Mutations in a nanobody directed at a HEAT repeat protein

One serine stood out at the binding site, held by both an alanine and a hydrogen-bonding tyrosine of the starting nanobody (VHH). It belonged to the target, a HEAT repeat domain-containing protein from Bacteroidota, possibly represented here by a single domain. All structures and effects on binding were computed by structure prediction, and none was measured.

Target sequence: MIKSDAKLKNIISVFSSGNKKLIAEAIDLLRDEQPFEGVIGLLVSLYDQTGNDDIKRAVESFMNDLKDQAVVPEVISEIRKGWKPQTISMLVSSCWQSGLNYSTHSSDLADVFIEGDYVTAVECMTVIEEFINEVSRNEKDEIIRKIEKSHFPPGSEKTALTAELISILKS

Starting nanobody: QVQLQESGGGLVQAGGSLRLSCAASGNISNFIAMGWYRQAPGKEREFVAGILNGLIAYADSVKGRFTISRDNAKNTVYLQMNSLKPEDTAVYYCAALGAVDGSDYWGQGTQVTVSS

Predicted structure:
Amino acid sequence: MIKSDAKLKNIISVFSSGNKKLIAEAIDLLRDEQPFEGVIGLLVSLYDQTGNDDIKRAVESFMNDLKDQAVVPEVISEIRKGWKPQTISMLVSSCWQSGLNYSTHSSDLADVFIEGDYVTAVECMTVIEEFINEVSRNEKDEIIRKIEKSHFPPGSEKTALTAELISILKS
Amino acid sequence: QVQLQESGGGLVQAGGSLRLSCAASGNISNFIAMGWYRQAPGKEREFVAGILNGLIAYADSVKGRFTISRDNAKNTVYLQMNSLKPEDTAVYYCAALGAVDGSDYWGQGTQVTVSS
């Protein structure tokens, strides 16, 4: 396993100082570089825990600017962790905002649609719509069955959204 | 509100060891990051070691000699300092990045003096 120890040291040094301006600036500089191993998980953890809006915006911008397809499994892994709802919805939103291809993770996005709050479910549907033409009929049918088995309570705020997603998958 | 309390500093012969502790008091149950800084007379404060979400980093000057660790149940960070040198003489500060507002927290410092 190879990591950029110098970059990790710099980030840890800046973050442990607590200087909010320097932290946001350090994250902004990372947007111009190829992501190193572990940086996504570290920034997601920071986003989930901080109350600082500037830091949150910097992490969100970093996630939305990801360009390397190789990070997709790590982003999906973070989405499947037990982060707060706002963090999960931000990560799912980055899946379509970055322009990376998440079509191989359609089942994961369906799970997150089912498990997540309304905002997260909207973001999941947006990501699925982005790559729907790359998903096979069999995969679409599996997603429909998974959603139908979830048994949302009657009157759930996700009822109309679920019907729309199933309609898209059937088309 | 939240205070960091360093302990464990003192006078030690070169080649010796000390263990510093940094315990939080107050209502904060989580820190995003915690670390140690030091400041020698007439010099700027410098990073020594830190922990962020389980990831650890050291300044080059202490790597291999110092070990940072964290007891999550106690919100306490330790700095084990081995093979101490006179140039390690400084006031050692504990710092943390708290979850609320991303506010920084600093202790008052503990003196470490390494005699030759």

That serine was target Ser16, and its partners were nanobody Ala33 and Tyr37. Residues are numbered sequentially along each chain, without an antibody numbering scheme. Every mutation was in the nanobody, and each candidate was built on the running best, initially the starting design.

The first candidate carried Asp104Phe in CDR3, where the aspartate had rested against target Gly18. Benchmarked against the running best, it ranked lower for predicted binding. No reliable binding mode emerged, and the aromatic ring may have been too bulky to sit beside this target loop.

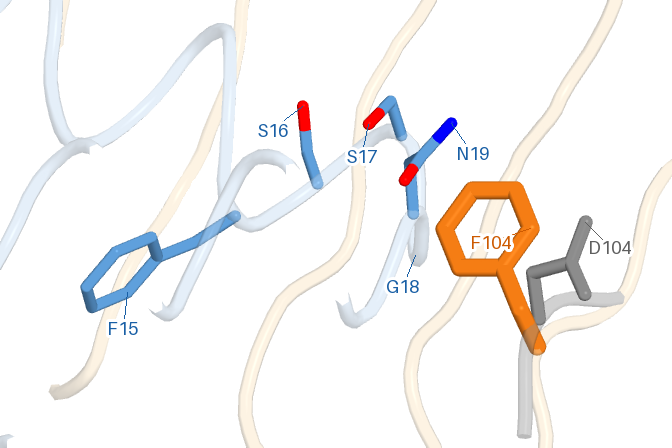
Asp104Phe overlaid on the earlier pose near target Ser17, Gly18 and Asn19, with the old side chain gray, the new one orange and target residues blue. These views use one predicted model apiece and draw its polar contacts as dashes; the text goes by what most predictions agree on, which may be fewer bonds.

Ala99Leu changed a CDR3 residue whose backbone had hydrogen-bonded to that of target Gly51. The prediction was a far worse binder, which could not be placed on the target with confidence. A long, branched side chain probably hindered the close approach of the two backbones.

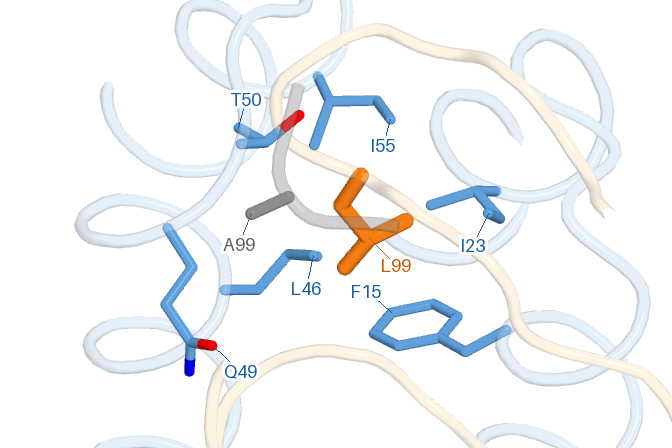
Ala99Leu overlaid on the earlier pose near target Leu46, Gln49 and Thr50.

Ala99Pro altered the same backbone partner of target Gly51. For this variant, binding was expected to be far stronger than the running best's, and the mutation was carried forward. Pro99 kept the Gly51 bond, and nanobody Asp101 gained a hydrogen bond to target Asn52. Proline is compact and restricts backbone rotation, so it may have held CDR3 in a suitable shape without leucine's bulk.

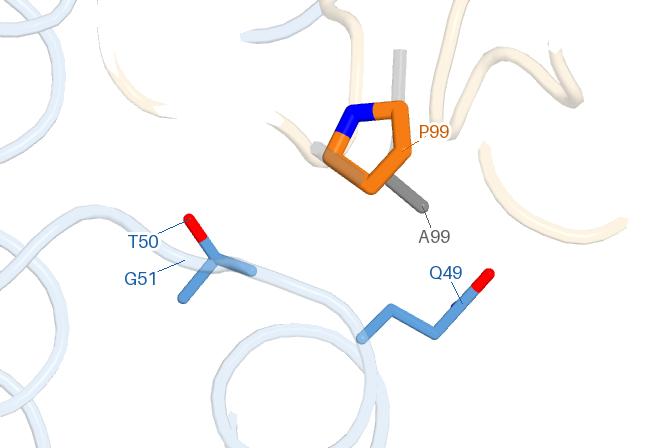
Ala99Pro beside target Gln49, Thr50 and Gly51.

Gly35Asn in CDR1 was combined with Asn53His in CDR2. The glycine had grazed target Ser16, and the asparagine had hydrogen-bonded to target Ser45. Against the running best, the pair ranked far lower for predicted binding and gave no dependable pose. Crowding near Ser16 or loss of the Ser45 bond could have been responsible, but the two mutations were not separated.

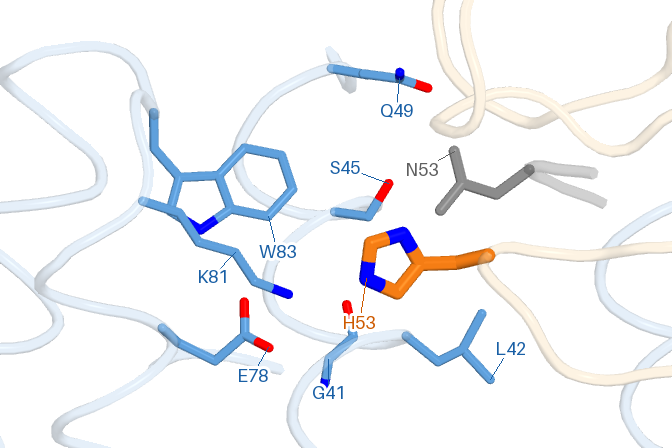
Asn53His near target Gly41, Leu42, Ser45 and Gln49.

Gly50Thr added a side chain to a CDR2 position in slight contact with target Ile12 and Ser16. Modelling indicated a far worse binder, with an uncertain placement. The target helix probably passed too close here to admit a branched side chain.

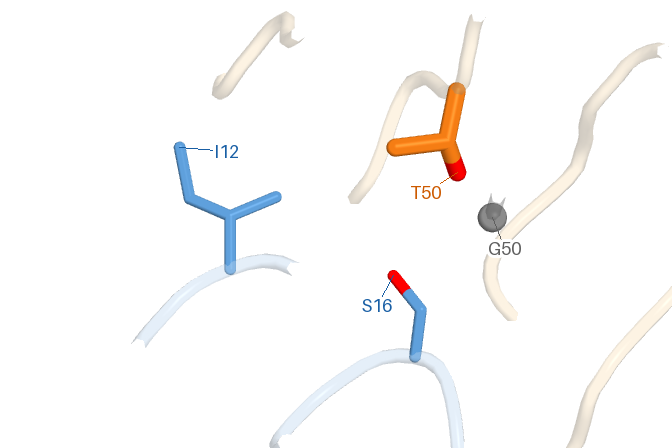
Gly50Thr with target Ile12 and Ser16.

Ser103Ala removed a hydroxyl from a CDR3 residue that had only brushed target Lys20. Binding was expected to be about on par with that of the running best, which was retained. Ala103 brushed Lys20 in the same way, suggesting that the hydroxyl contributed little. The bond from nanobody Asp101 to target Asn52 disappeared without evident cost.

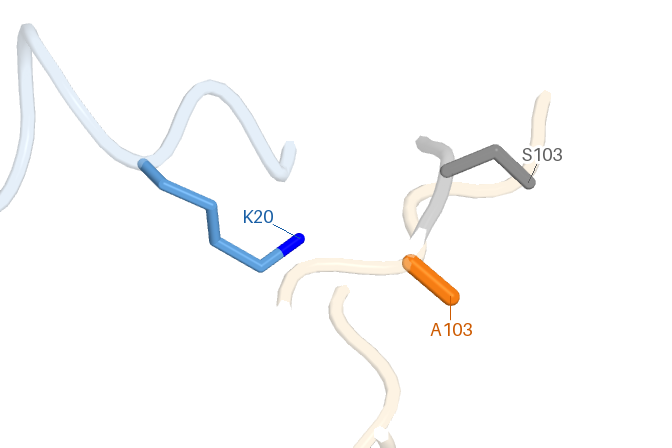
Ser103Ala near target Lys20, with the earlier nanobody overlaid on the new pose.

Ile32Arg replaced a CDR1 side chain that had packed against target Leu46, Gln49 and Thr50. Compared with the running best, it ranked far lower in modelled binding, and no convincing complex formed. Isoleucine supplied a compact nonpolar surface for this patch, which a long, charged arginine was unlikely to reproduce.

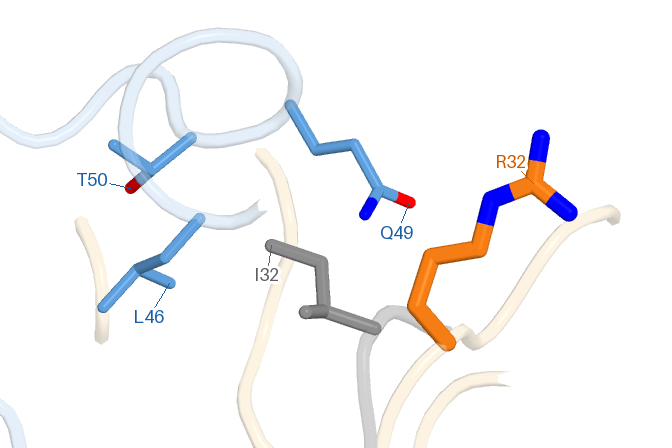
Ile32Arg overlaid on the earlier pose against target Leu46, Gln49 and Thr50.

Leu97Glu introduced an acid into CDR3, where leucine had lain against target Gly18, Lys20 and Ile23. The computed result was a far worse binder with no trustworthy pose. Although Lys20 offered a possible charge partner, the cost of partly burying a carboxylate beside Ile23 probably outweighed any attraction.

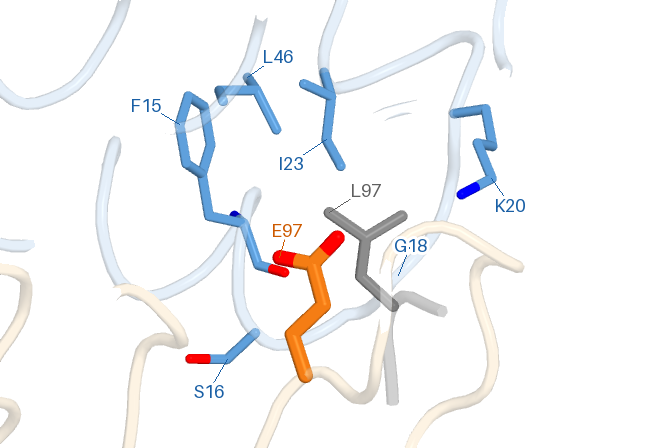
Leu97Glu among target Phe15, Gly18, Lys20 and Ile23.

Ala33Ile enlarged the CDR1 residue seated on target Ser16. Binding was expected to be far weaker than the running best's, and the model did not settle on a pose. A methyl group apparently filled the available space, so the extra hydrophobic bulk may have pushed the surfaces apart.

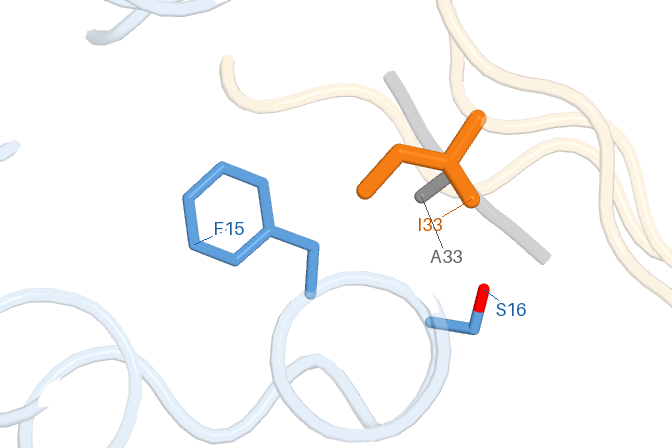
Ala33Ile next to target Phe15 and Ser16.

Gly50Val returned to the CDR2 glycine that skirted target Ile12 and Ser16. Benchmarked against the running best, it ranked far lower for predicted binding, again without a credible pose. Valine and threonine have similar shapes but differ in polarity, so their shared result pointed to a lack of room.

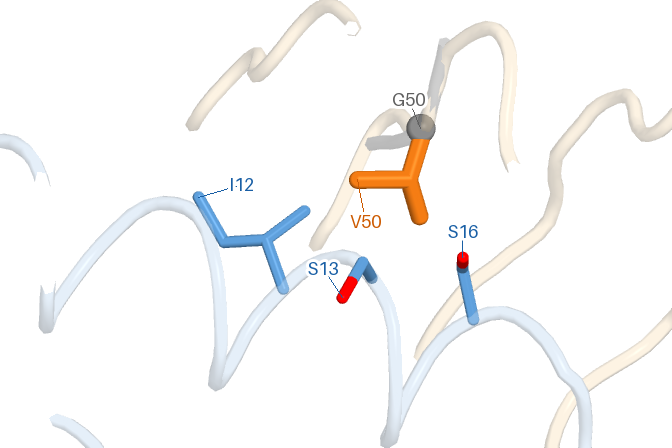
Gly50Val overlaid on the earlier pose near target Ile12, Ser13 and Ser16.

Leu52Gly removed a CDR2 side chain that had covered target Ile12, Phe15 and Leu42. It gave a far worse predicted binder. Gly52 retained only faint contact with Ile12 and Leu42. Nanobody Phe47, Asn53 and Leu55 gained contacts with target Lys9, Gly41 and Gly38, respectively, but Ile32 lost Thr50 and Tyr37 lost its packing on Ser16 and Ser17. Glycine's flexibility may have loosened CDR2 and shifted the wider interface.

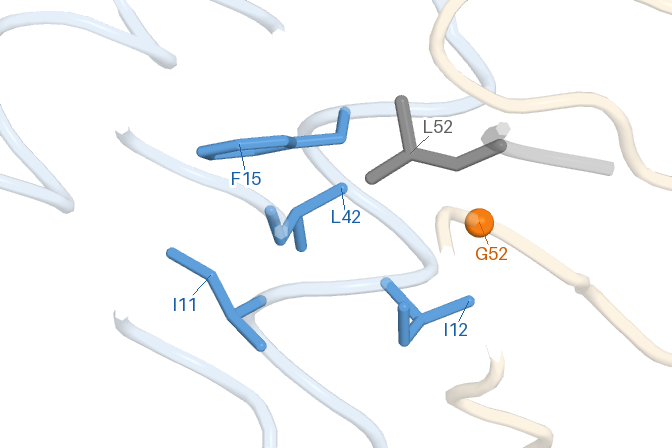
Leu52Gly facing target Ile12, Phe15 and Leu42.

Gly98His changed a CDR3 glycine in marginal contact with target Lys20. For this variant, expected binding was far weaker than the running best's. His98 found no consistent partner on the target. Nanobody Pro99 gained packing on target Gln49, while the Ile32 contact with target Thr50 and the Asp101 bond to target Asn52 were lost. The loop may have needed a backbone conformation that only glycine adopts easily.

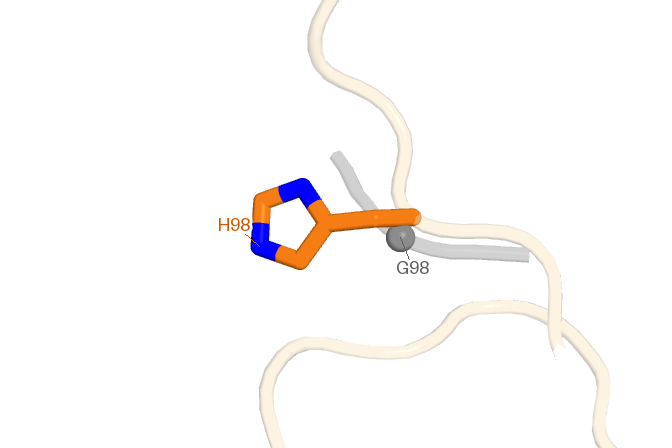
Gly98His, with the earlier nanobody overlaid on the new pose and no target residue close enough to draw.

Leu52Ala in CDR2 was paired with Val100Glu in CDR3. The leucine had packed against target Ile12, Phe15 and Leu42, whereas the valine had scarcely reached target Lys20. Against the running best, the pair ranked higher for predicted binding, and both mutations were kept. Ala52 just touched Leu42, and Glu100 made no persistent target contact. Nanobody Asn53 gained a hydrogen bond to the target Gly41 backbone and packing on Ser45, while nanobody Leu55 lost target Leu8. Alanine may have let CDR2 resettle without becoming as flexible as with glycine. However, the Gly41 bond had also appeared with Leu52Gly, so it could not alone explain the gain, and neither mutation could be credited individually.

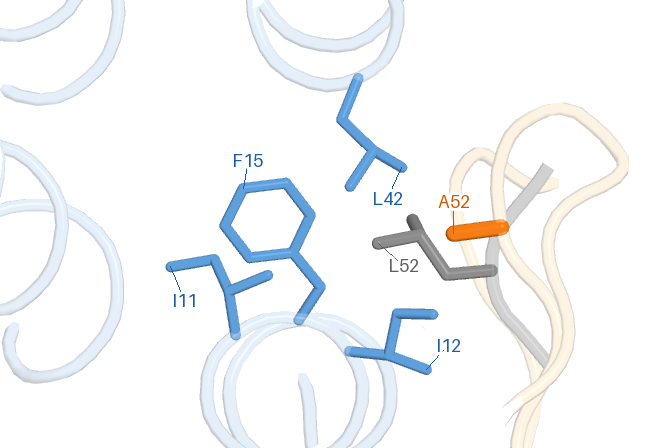
Leu52Ala facing target Ile12, Phe15 and Leu42.

Asp104Gly removed a CDR3 side chain that by then lay loosely along target Ser17, Gly18 and Asn19. The prediction was a better binder, and it became the running best. Gly104 kept only a light touch on Gly18, so new contacts did not account for the gain. Together with the phenylalanine result, this suggested that the target loop was best given room.

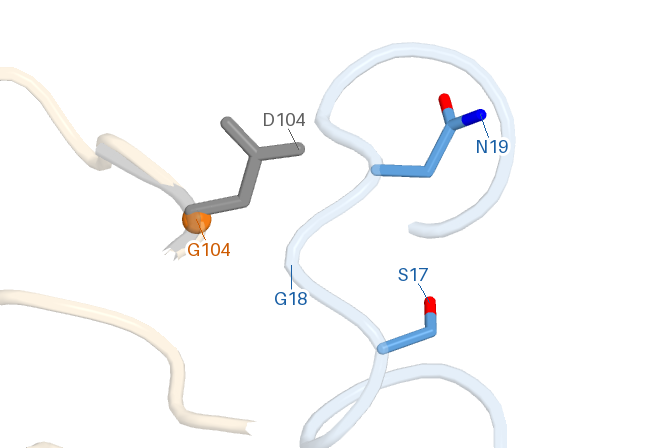
Asp104Gly beside target Ser17, Gly18 and Asn19.

Ala57Asn placed an amide in CDR2, where alanine had nestled against target Lys9 and Ile12. Binding was expected to be far weaker than the running best's. Asn57 kept both contacts and added a hydrogen bond to the Lys9 backbone, while nanobody Leu55 and Glu100 gained contacts with target Ile12 and Asn52, respectively. However, nanobody Phe47 lost Lys9, Trp106 lost its hydrogen bond and packing with target Ser17, and nanobody Lys63 came close to the like-charged Lys9. The larger residue probably tilted the nanobody, costing more than the new contacts returned.

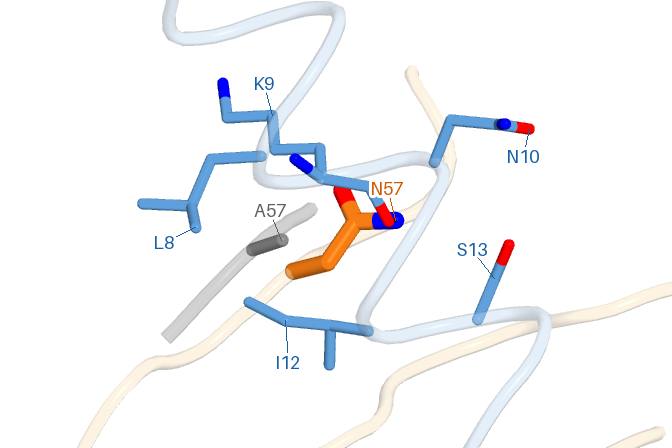
Ala57Asn near target Lys9, Ile12 and Ser13.

Phe31Leu in CDR1 was tested with Gly104Phe in CDR3, at positions that had lightly touched target Gln49 and Gly18, respectively. Relative to the running best, the candidate ranked far lower in computed binding. Leu31 had no stable target contact. Phe104 packed against target Ser16, Ser17 and Gly18, but nanobody Ala33 lost Phe15 and Ser16, and Tyr37 lost its packing on Ser17. The ring may have wedged the surfaces apart, consistent with Asp104Phe, although Phe31Leu could also have contributed.

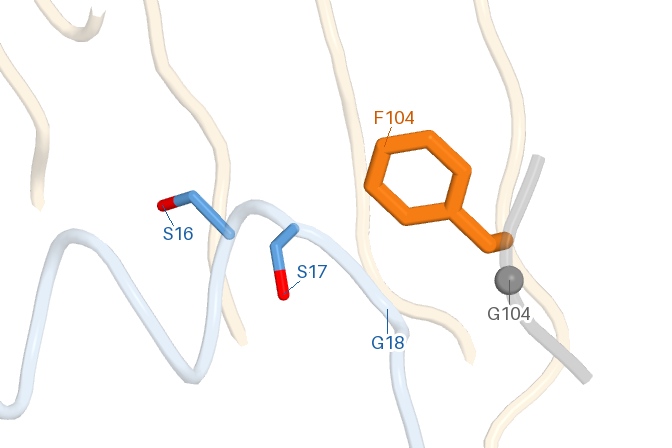
Gly104Phe against target Ser16, Ser17 and Gly18.

Tyr58Leu replaced a CDR2 residue at the fringe of target Lys9. Essentially no change in binding was predicted, and the running best stayed in place. Leu58 remained just as peripheral, suggesting that the aromatic ring mattered little. A new backbone hydrogen bond between nanobody Glu100 and target Asn52 brought no clear benefit.

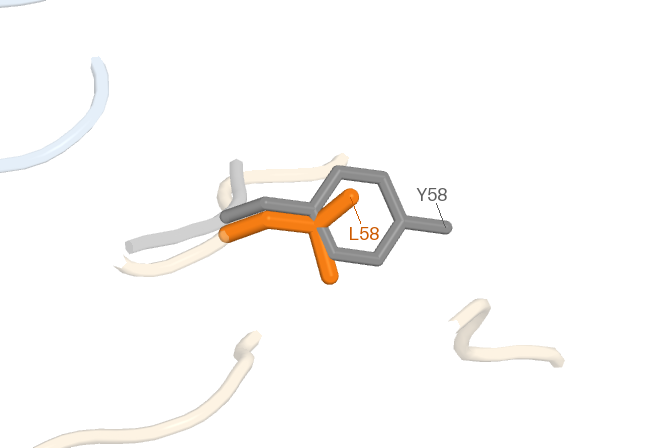
Tyr58Leu, with no target residue close enough to draw.

Leu97Phe enlarged the CDR3 side chain then packed against target Phe15, Gly18 and Ile23. Binding was expected to be weaker than the running best's. Phe97 kept Gly18 and Ile23 and reached target Leu46, but lost Phe15. The milder penalty than with glutamate suggested that this site preferred a nonpolar residue, with leucine fitting better than a flat ring.

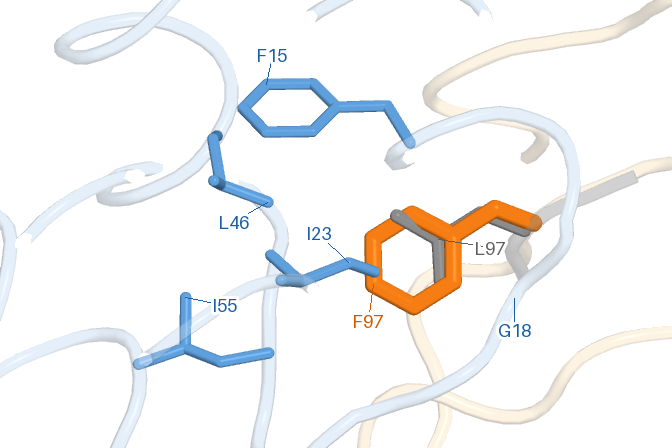
Leu97Phe among target Phe15, Gly18, Ile23 and Leu46.

The best design overall carried Leu52Ala, Ala99Pro, Val100Glu and Asp104Gly. It was predicted to bind far better than the starting nanobody, through a confidently modelled interface.

Final nanobody: QVQLQESGGGLVQAGGSLRLSCAASGNISNFIAMGWYRQAPGKEREFVAGIANGLIAYADSVKGRFTISRDNAKNTVYLQMNSLKPEDTAVYYCAALGPEDGSGYWGQGTQVTVSS

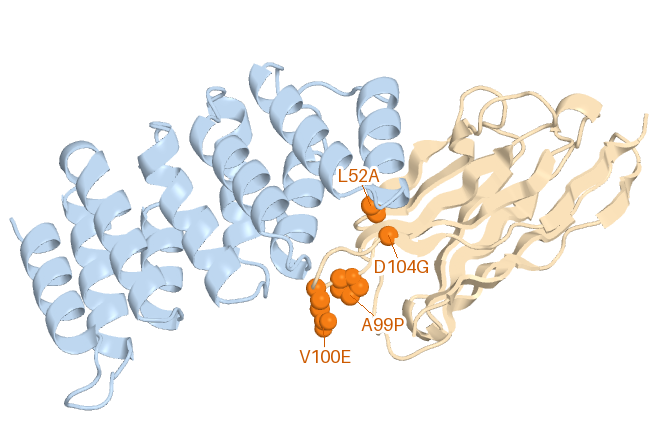
The final complex, with the target pale blue, the nanobody pale orange and the side chains that differ from the start shown as orange spheres.

In that complex, target Ser13, Ser16 and Ser17 formed the polar center, hydrogen-bonding with nanobody Tyr37, Trp106 and the backbone of Ala96. Nanobody Asp60 and Lys63 made salt bridges with target Lys9 and Asp5, respectively, and Phe47 packed on Lys9 and Ser13. Nanobody Asn53 bonded to the target Gly41 backbone, and the backbone bond to target Gly51 now came from Glu100. Of these nanobody positions, only 53 and 100 were varied, each alongside another mutation.

Against this target, the predictions favored aliphatic side chains at two nanobody positions: isoleucine at 32 for target Leu46, Gln49 and Thr50, and leucine at 97 for target Phe15, Gly18 and Ile23. They favored small residues where the nanobody met the stretch from target Lys9 to Gly18, namely alanine at 33 and 57 and glycine at 50 and 104. CDR3 fared best with glycine at 98 followed by proline at 99, and alanine at 52 was favored in combination with glutamate at 100. Positions 58 and 103 tolerated the substitutions tried. The predictions argued against charge at 32 or 97, glycine at 52, leucine at 99 and added bulk at the close-fitting positions, even where a larger side chain made new contacts.